A site made of β-strands and loops asks several things of a binder at once: cover its nonpolar side chains, give its exposed backbone groups hydrogen-bond partners, and accommodate the charges scattered between them. Here that site belongs to RPABC3, a subunit shared by DNA-directed RNA polymerases I, II and III, and the binder is an 86-residue minibinder. All structures and outcomes below are computed predictions, untested by experiment.

Target sequence: MSRSTATSSAGPTGDAILLSENFSINSIDSQKYDRVSRITGSNPDVKFHLDIAHDLYPMQPGETIELVLASTLKLDGSSDIGEAKQGWRDIDEMPTLADAYEYVCYGKIYRFEEAGVDSIKAYISFGGLLLYLEGSAKKLTTLKHEYVYLLVKKV

Starting binder: GKYIMYAITIEVDDIDIARELVEILKDMGFDANNIPENGVVNIFAPKTPEEAKKLFEEILELGEKLLEEGKVKSVSLEETVIEVKR

In silico complex, binder last:
């Protein structure tokens, strides 16, 4: 069922958002795979490696991105885990969090490790595309979760 | 637009086993690598589901003994939908 809103200034609920950070892109390695590039990025609290289909969504060093990890795309924050496992949506009148972002995929957090004092390593696979996060436990403890959307846009 | 990628992921507990598997798979011509600091080997598959399934079955046969010995936790065929909006 579609949902129409007269205003769209409201963001998603805080419970749905597991991580929301801006990152500077530091480097790109295109030699790891044939069709995929590994980008490295960071901010003061967190660093990441992200495998990206570079012909679909190219990134360059020096760009800043907003990177969001969310447990649901539904704007009311309710679970969509059953729908997400089916792999796609073609109902064009259902507004979602993805409407605000340029690159969206769905994946599984399969490893979560404490790495020293107040530091966490998290490993997420989006159908084989890795996101690796390391940094502040205050920001990354929410990633004790099974499934997550990745949402990215250029800032 | 929506785009589909297929991959085969092999989960192991031992990073040394994962690195060894990557070298073997690369020598056989597969688009394979491991994810640093974890025990996952990843192989990107062709874009058609039929070719991806054939590759999955081939990889599963190659890894069958390691699965039986508990050195490999799982072999999975993964699909992801990537939504890209300019």
């Amino acid at each position: 069922m579609s949902r129409s809103t007269a205003t769209s200034s409201a963001g998603p609920t805080g419970d749905a958002i597991l991580l929301s950070e801006n990152f500077s892109i530091n480097s790109i390695d295109s030699q790891k795979y044939d069709r995929v590039s590994r980008i490295t990025g960071s901010n003061p609290d967190v660093k990441f490696h992200l495998d990206i289909a570079h012909d679909l969504y190219p990134m360059q060093p020096g760009e800043t991105i907003e990177l969001v990890l969310a447990s649901t795309l539904k704007l009311d924050g309710s679970s969509d885990i059953g729908e997400a496992k089916q792999g796609w949506r073609d109902i064009d009148e259902m507004p979602t969090l993805a409407d605000a972002y340029e690159y969206v995929c769905y994946g599984k957090i399969y490893r979560f490790e404490e790495a020293g004092v107040d530091s966490i390593k998290a490993y997420i696979s989006f159908g084989g595309l890795l996101l690796y996060l390391e940094g502040s436990a205050k920001k990354l403890t929410t990633l004790k979760h099974e499934y997550v959307y990745l949402l990215v846009k250029k800032v | 637009g929506k785009y589909i990628m297929y991959a085969i992921t092999i989960e192991v507990d031992d990073i040394d086993i994962a690195r060894e598997l990557v070298e073997i798979l690369k020598d056989m011509g597969f688009d394979a690598n491991n994810i640093p600091e974890n025990g996952v080997v990843n192989i990107f598959a062709p874009k058609t589901p039929e070719e991806a399934k054939k590759l999955f079955e081939e990889i599963l046969e190659l890894g069958e003994k390691l699965l039986e010995e508990g050195k490999v936790k799982s072999v999975s065929l993964e699909e992801t939908v990537i939504e890209v909006k300019r």

Each trial changes binder residues in the current lead, the best design so far, and is judged against it.

## Trial 1: N42T+T80S+K85R

Is N42T+T80S+K85R expected to increase the binder's affinity for the target?

Prediction: No; little difference is expected. Binder Arg85 replaces a hydrogen bond to target Asp99's backbone with a salt bridge to that residue. Binder Ser80 trades packing on target Phe126 for a hydrogen bond to its backbone, while position 42 loses its bond to target Gly128. These exchanges may cancel out, and the starting design remains the current lead.

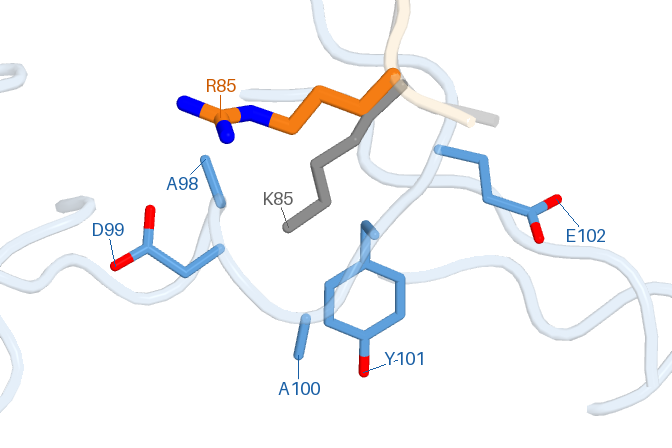
K85R near target Asp99 and Glu102, with the old side chain gray, the new one orange and target residues blue. Throughout, dashed lines are the polar contacts of just the one model drawn; some don't hold up in repeat predictions, and the text doesn't count them.

## Trial 2: N38A+V40I+N42T

What happens to binding in the N38A+V40I+N42T variant?

Prediction: It likely goes up. Binder Ala38 gives up a hydrogen bond to target Tyr110 but still rests against Tyr110 and Tyr123. Binder Ile40 stays on that same Tyr110, and Thr42 retains the bond to target Gly128. Nearby, binder Glu37 gains a backbone hydrogen bond to target Arg111. Less polar side chains may suit this aromatic patch, though no single change can take the credit. All three are carried forward.

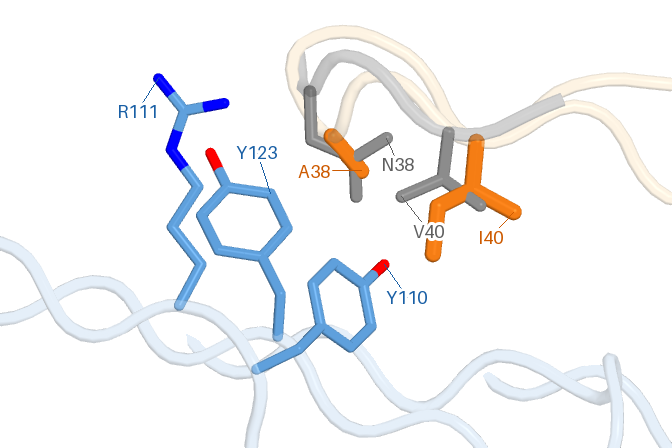
N38A and V40I beside target Tyr110, Arg111 and Tyr123.

## Trial 3: N34A+K47R

Does N34A+K47R reduce the binder's affinity for the target?

Prediction: No, affinity seems to increase. Binder Lys47 has no lasting partner in the current lead, whereas Arg47 forms a salt bridge with target Asp55 and leans on Leu56. Arginine's longer reach and broad charged group plausibly allow both. Binder Ala34 preserves the backbone hydrogen bond to target Arg38. Elsewhere, binder Asn33 and Phe44 engage target Asp51, and binder Asp31 loses contact with the like-charged target Asp34. Both changes join the current lead.

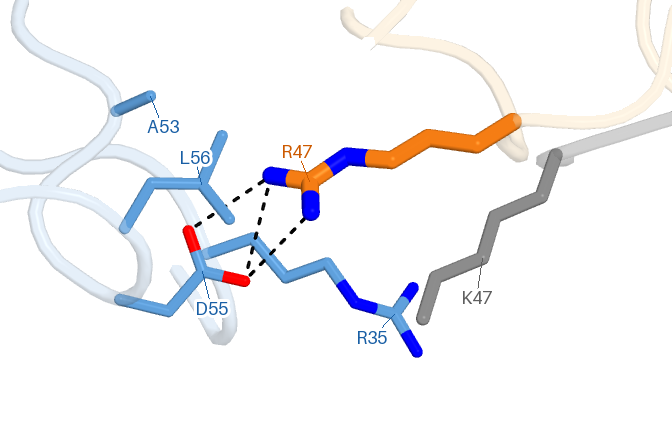
K47R with target Arg35, Asp55 and Leu56.

## Trial 4: D31T+A34F

Is D31T+A34F expected to increase affinity?

Prediction: No; a decrease is expected. Binder Thr31 touches target Tyr33 as aspartate does, but binder Phe34 lacks the backbone bond to target Arg38. The neighboring bond from binder Asn33 to target Asp51 also disappears, suggesting that the bulky ring unsettles the binder's second strand. Neither change is kept.

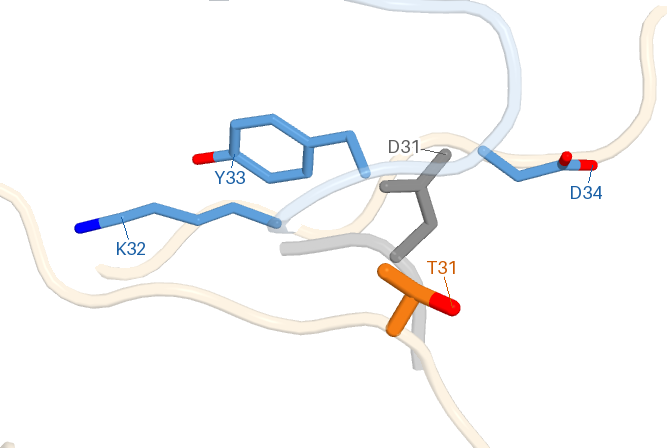
D31T beside target Lys32, Tyr33 and Asp34.

## Trial 5: T9D+E37A

What happens to binding with T9D+E37A?

Prediction: It likely falls sharply. Binder Ala37 loses the backbone hydrogen bond to target Arg111, and binder Asp9 loses threonine's faint contact with target Gly128. Binder Thr42 also stops hydrogen bonding to that glycine. Alanine has the same backbone groups as glutamate, so the loss at position 37 may reflect a shifted loop. The current lead stands.

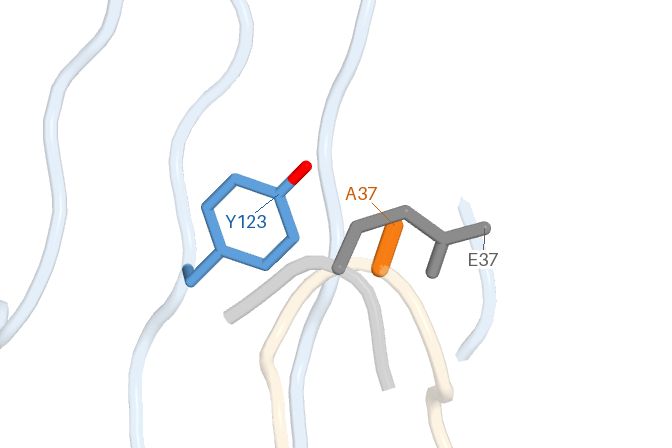
E37A near target Tyr123.

## Trial 6: L62V

Does L62V reduce affinity?

Prediction: No, affinity seems steady. Position 62 lies in the binder's second helix, where neither leucine nor valine makes a persistent target contact. That probably explains the indifference, and leucine stays.

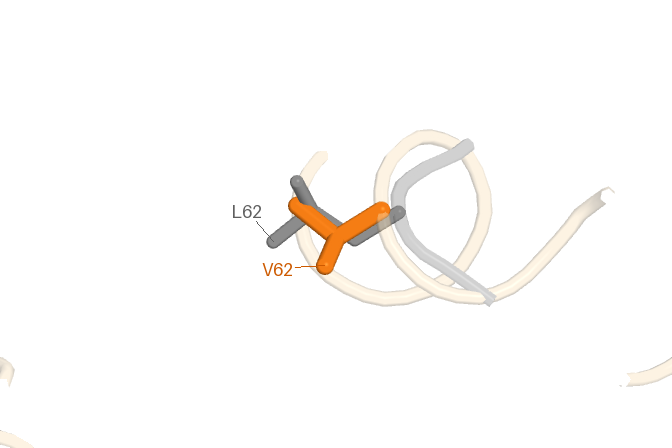
L62V, with no target residue close enough to draw.

## Trial 7: T9H+A32W

Is T9H+A32W expected to strengthen binding?

Prediction: No; a large decrease is expected. Both new residues find partners: binder His9 meets target Tyr110, and binder Trp32 makes a backbone hydrogen bond to target Tyr33. However, binder Ile35, Phe44 and Arg47 lose their packing on target His49, Asp51 and Leu56, respectively. Making room for larger side chains may disturb the wider fit. Both changes are dropped.

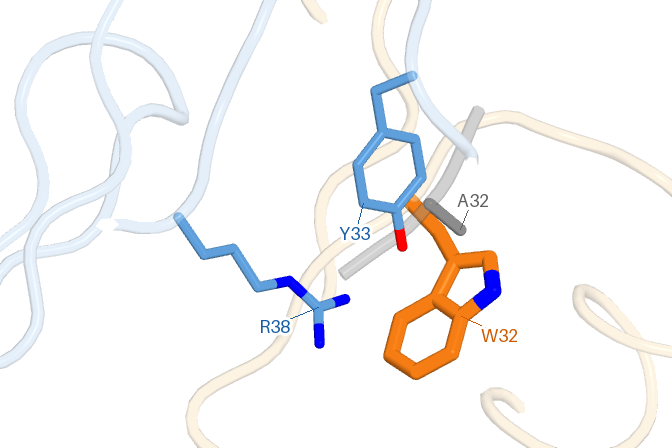
A32W with target Tyr33 and Arg38.

## Trial 8: I40V+T42N+R47K

What happens to binding when I40V+T42N+R47K restores three starting residues?

Prediction: It likely goes down. On the binder's third strand, positions 40 and 42 both lose touch with target Leu130, and Asn42 lacks the hydrogen bond to target Gly128. Binder Lys47 gives up target Asp55 and Leu56 and sits near target Arg35, another positive charge. Poorer packing and repulsion could each contribute. The current lead keeps Ile40, Thr42 and Arg47.

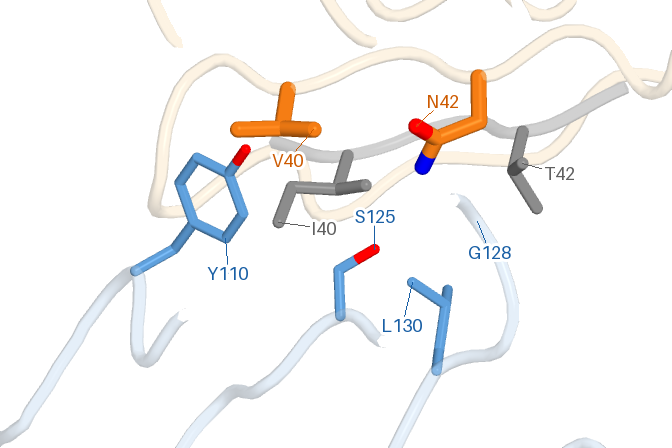
T42N and I40V near target Tyr110, Gly128 and Leu130.

## Trial 9: I82A

Does I82A reduce the binder's affinity?

Prediction: Yes, affinity seems to decrease. Ile82, on the binder's fourth strand, lies against target Tyr103, while alanine only grazes that residue and its neighbors. Binder Val84 picks up contact with the tyrosine, apparently without making up the difference. This lone change suggests that nonpolar bulk is useful here, and Ile82 stays.

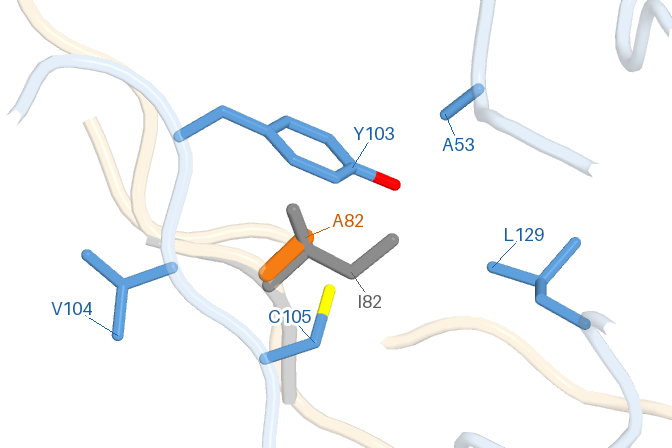
I82A facing target Tyr103, Val104 and Cys105.

## Trial 10: Y3W+E11W+N33R

Is Y3W+E11W+N33R expected to increase affinity?

Prediction: No; a steep drop is expected. Binder Arg33 forms a salt bridge with target Asp51 but also approaches the positive target Arg38. Binder Trp3 keeps the contact with target Leu56, and binder Trp11 reaches target Ser125. Meanwhile, binder Ala34 loses its backbone bond to target Arg38, and binder Ile40 leaves target Leu130. The new salt bridge may not repay the repulsion and lost contacts, though the three changes cannot be separated. None is kept.

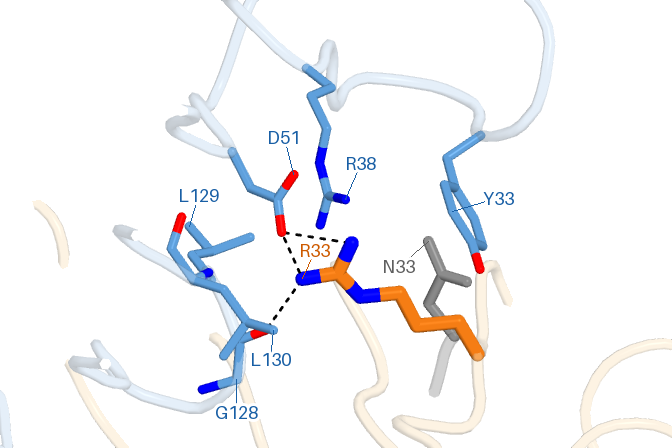
N33R near target Tyr33, Arg38, Asp51 and Gly128, with the old binder laid onto the new pose.

## Trial 11: I35F+R47W+T80M

What happens to binding in the I35F+R47W+T80M variant?

Prediction: It likely weakens. Binder Phe35 extends to target Arg38, Leu131 and Tyr132. Binder Met80 adds target Cys105 and Leu129 but forfeits a hydrogen bond to target Tyr106's backbone. Binder Trp47 still covers target Leu56, yet cannot form the salt bridge with Asp55. The lost polar interactions may outweigh the added packing, and the current lead is unchanged.

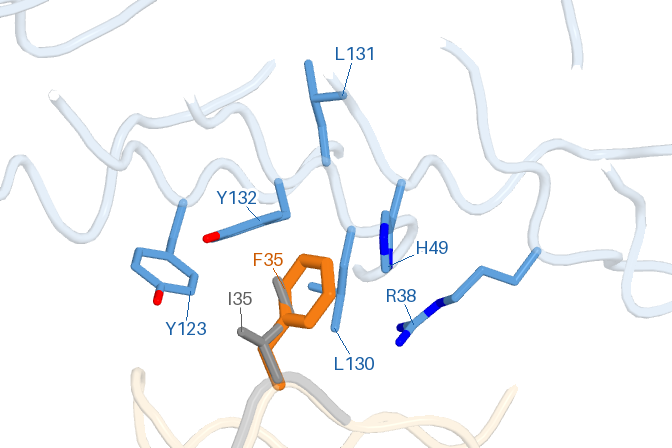
I35F among target Arg38, His49, Tyr123, Leu130 and Tyr132.

## Trial 12: A34I+E83D

Does A34I+E83D reduce affinity?

Prediction: Yes, affinity seems to decrease greatly. Binder Asp83 preserves the backbone pairing with target Val104 and adds contact with target Trp88. Binder Ile34, like phenylalanine earlier, loses the backbone bond to target Arg38, and binder Asn33 again loses its bond to target Asp51. The resemblance points toward position 34 without proving it responsible. Both changes are set aside.

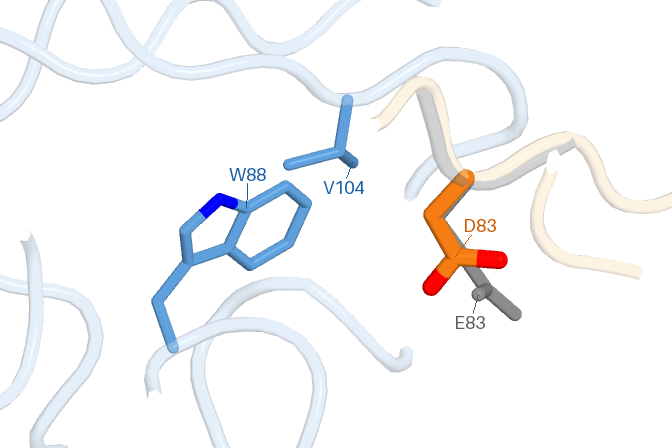
E83D with target Trp88 and Val104.

## Trial 13: V84G

Is V84G expected to improve affinity?

Prediction: No; a large loss is expected. Binder Val84 nestles against target Leu56 and Tyr57, whereas glycine, lacking a side chain, only brushes the surface. Glycine also favors β-strands poorly, so it may loosen the fourth strand as well as uncover a nonpolar patch. Even the backbone bond from binder Ala34 to target Arg38 disappears. Val84 stays.

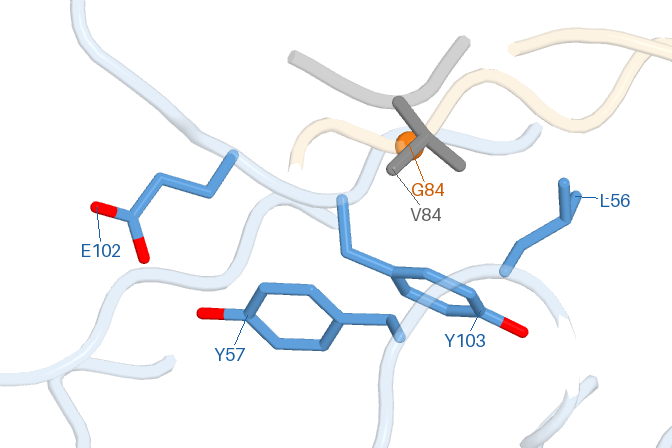
V84G near target Leu56, Tyr57, Glu102 and Tyr103.

## Trial 14: A34K

What happens to binding with A34K?

Prediction: It likely drops a long way. Binder Lys34 makes only glancing contact with target Arg38, losing the backbone bond. Binder Ile40 also leaves target Leu130, and binder Thr42 loses its bond to target Gly128. This time position 34 is changed alone. Charge repulsion may contribute, but uncharged phenylalanine and isoleucine lose the same backbone bond, while alanine and asparagine hold it, so limited room is a plausible common cause. Ala34 stays.

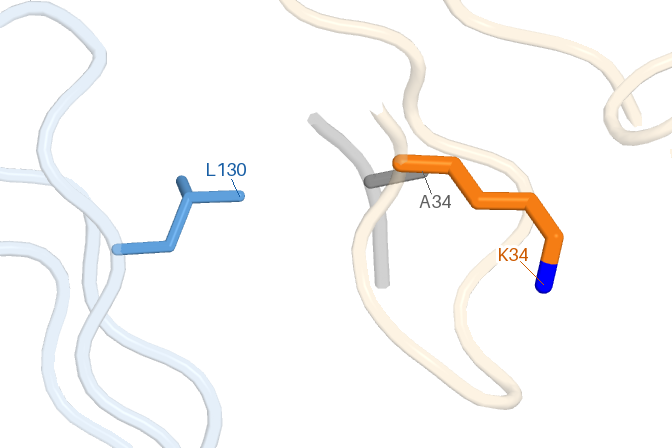
A34K near target Leu130.

## Trial 15: I35L

Does I35L reduce the binder's affinity for the target?

Prediction: No, affinity seems to rise. Binder Leu35 keeps contact with target Tyr123 and Leu130 but leaves His49. Binder Glu37 gains packing on target Tyr123, while binder Thr80 loses contacts with target Tyr106 and Phe126. Leucine branches farther from the backbone than isoleucine and may fit more comfortably, but the contacts do not clearly explain the gain. I35L joins the current lead.

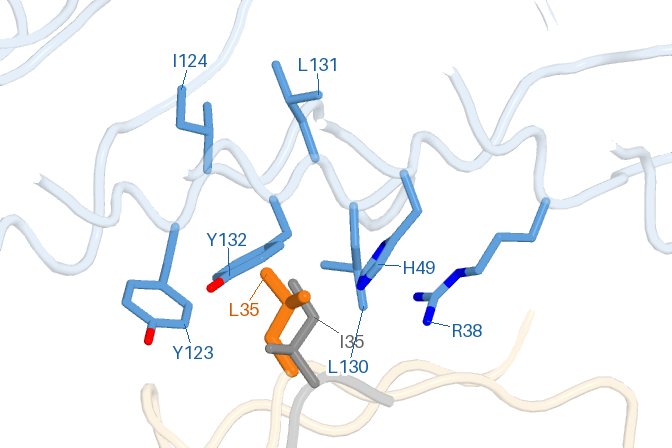
I35L among target His49, Tyr123 and Leu130.

## Trial 16: E11D+D31N+N33V

Is E11D+D31N+N33V expected to increase affinity?

Prediction: No; it is expected to stay about the same. Binder Val33 cannot make asparagine's hydrogen bond to target Asp51, but still touches it and adds target Leu130. Binder Asn31 leaves target Tyr33, and binder Asp11 loses a marginal contact with target Tyr110. New nonpolar packing may offset these losses. The current lead is retained.

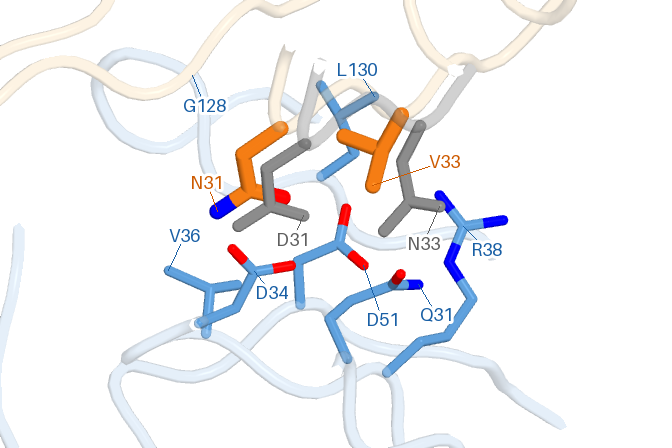
N33V and D31N near target Asp34, Val36, Asp51 and Leu130.

## What the target wants

The best design overall carries N34A+I35L+N38A+V40I+N42T+K47R. It is predicted to bind far better than the starting design, and its interface is modelled with confidence.

Final binder: GKYIMYAITIEVDDIDIARELVEILKDMGFDANALPEAGIVTIFAPRTPEEAKKLFEEILELGEKLLEEGKVKSVSLEETVIEVKR

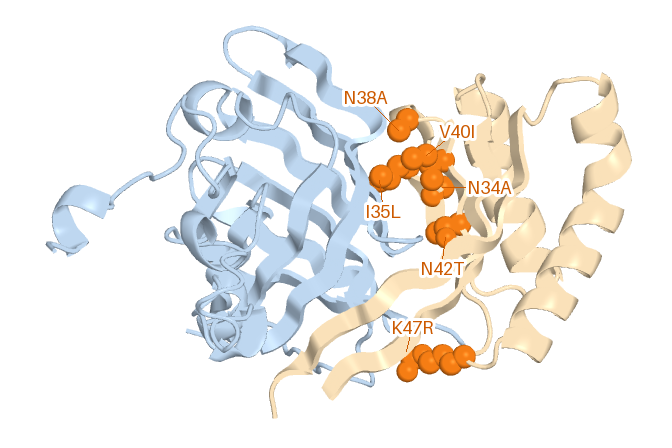
The final complex, with the target pale blue, the binder pale orange and side chains that differ from the start as orange spheres.

The predictions favor a binder anchored by backbone hydrogen bonds: from its positions 34 and 37 to target Arg38 and Arg111, and from its positions 83 and 85 to target Val104 and Glu102. Around these, they favor medium-sized nonpolar side chains, with binder Leu35 against target Tyr123 and Leu130, binder Ile82 against target Tyr103, and binder Val84 against target Leu56. Single changes support each of those three, as well as alanine over lysine at binder position 34.

Grouped changes also favor binder Arg47 beside target Asp55, binder Ala38 and Ile40 on the target's Tyr123 and Tyr110, and binder Thr42 bonded to target Gly128. Binder Phe44 covers target Val36 and Leu129, although no trial tests an alternative.

The predictions argue against bulky residues at binder position 34, against trimming positions 82 and 84, and against adding large side chains whose new contacts come at the expense of the existing hydrogen bonds, salt bridge and packing.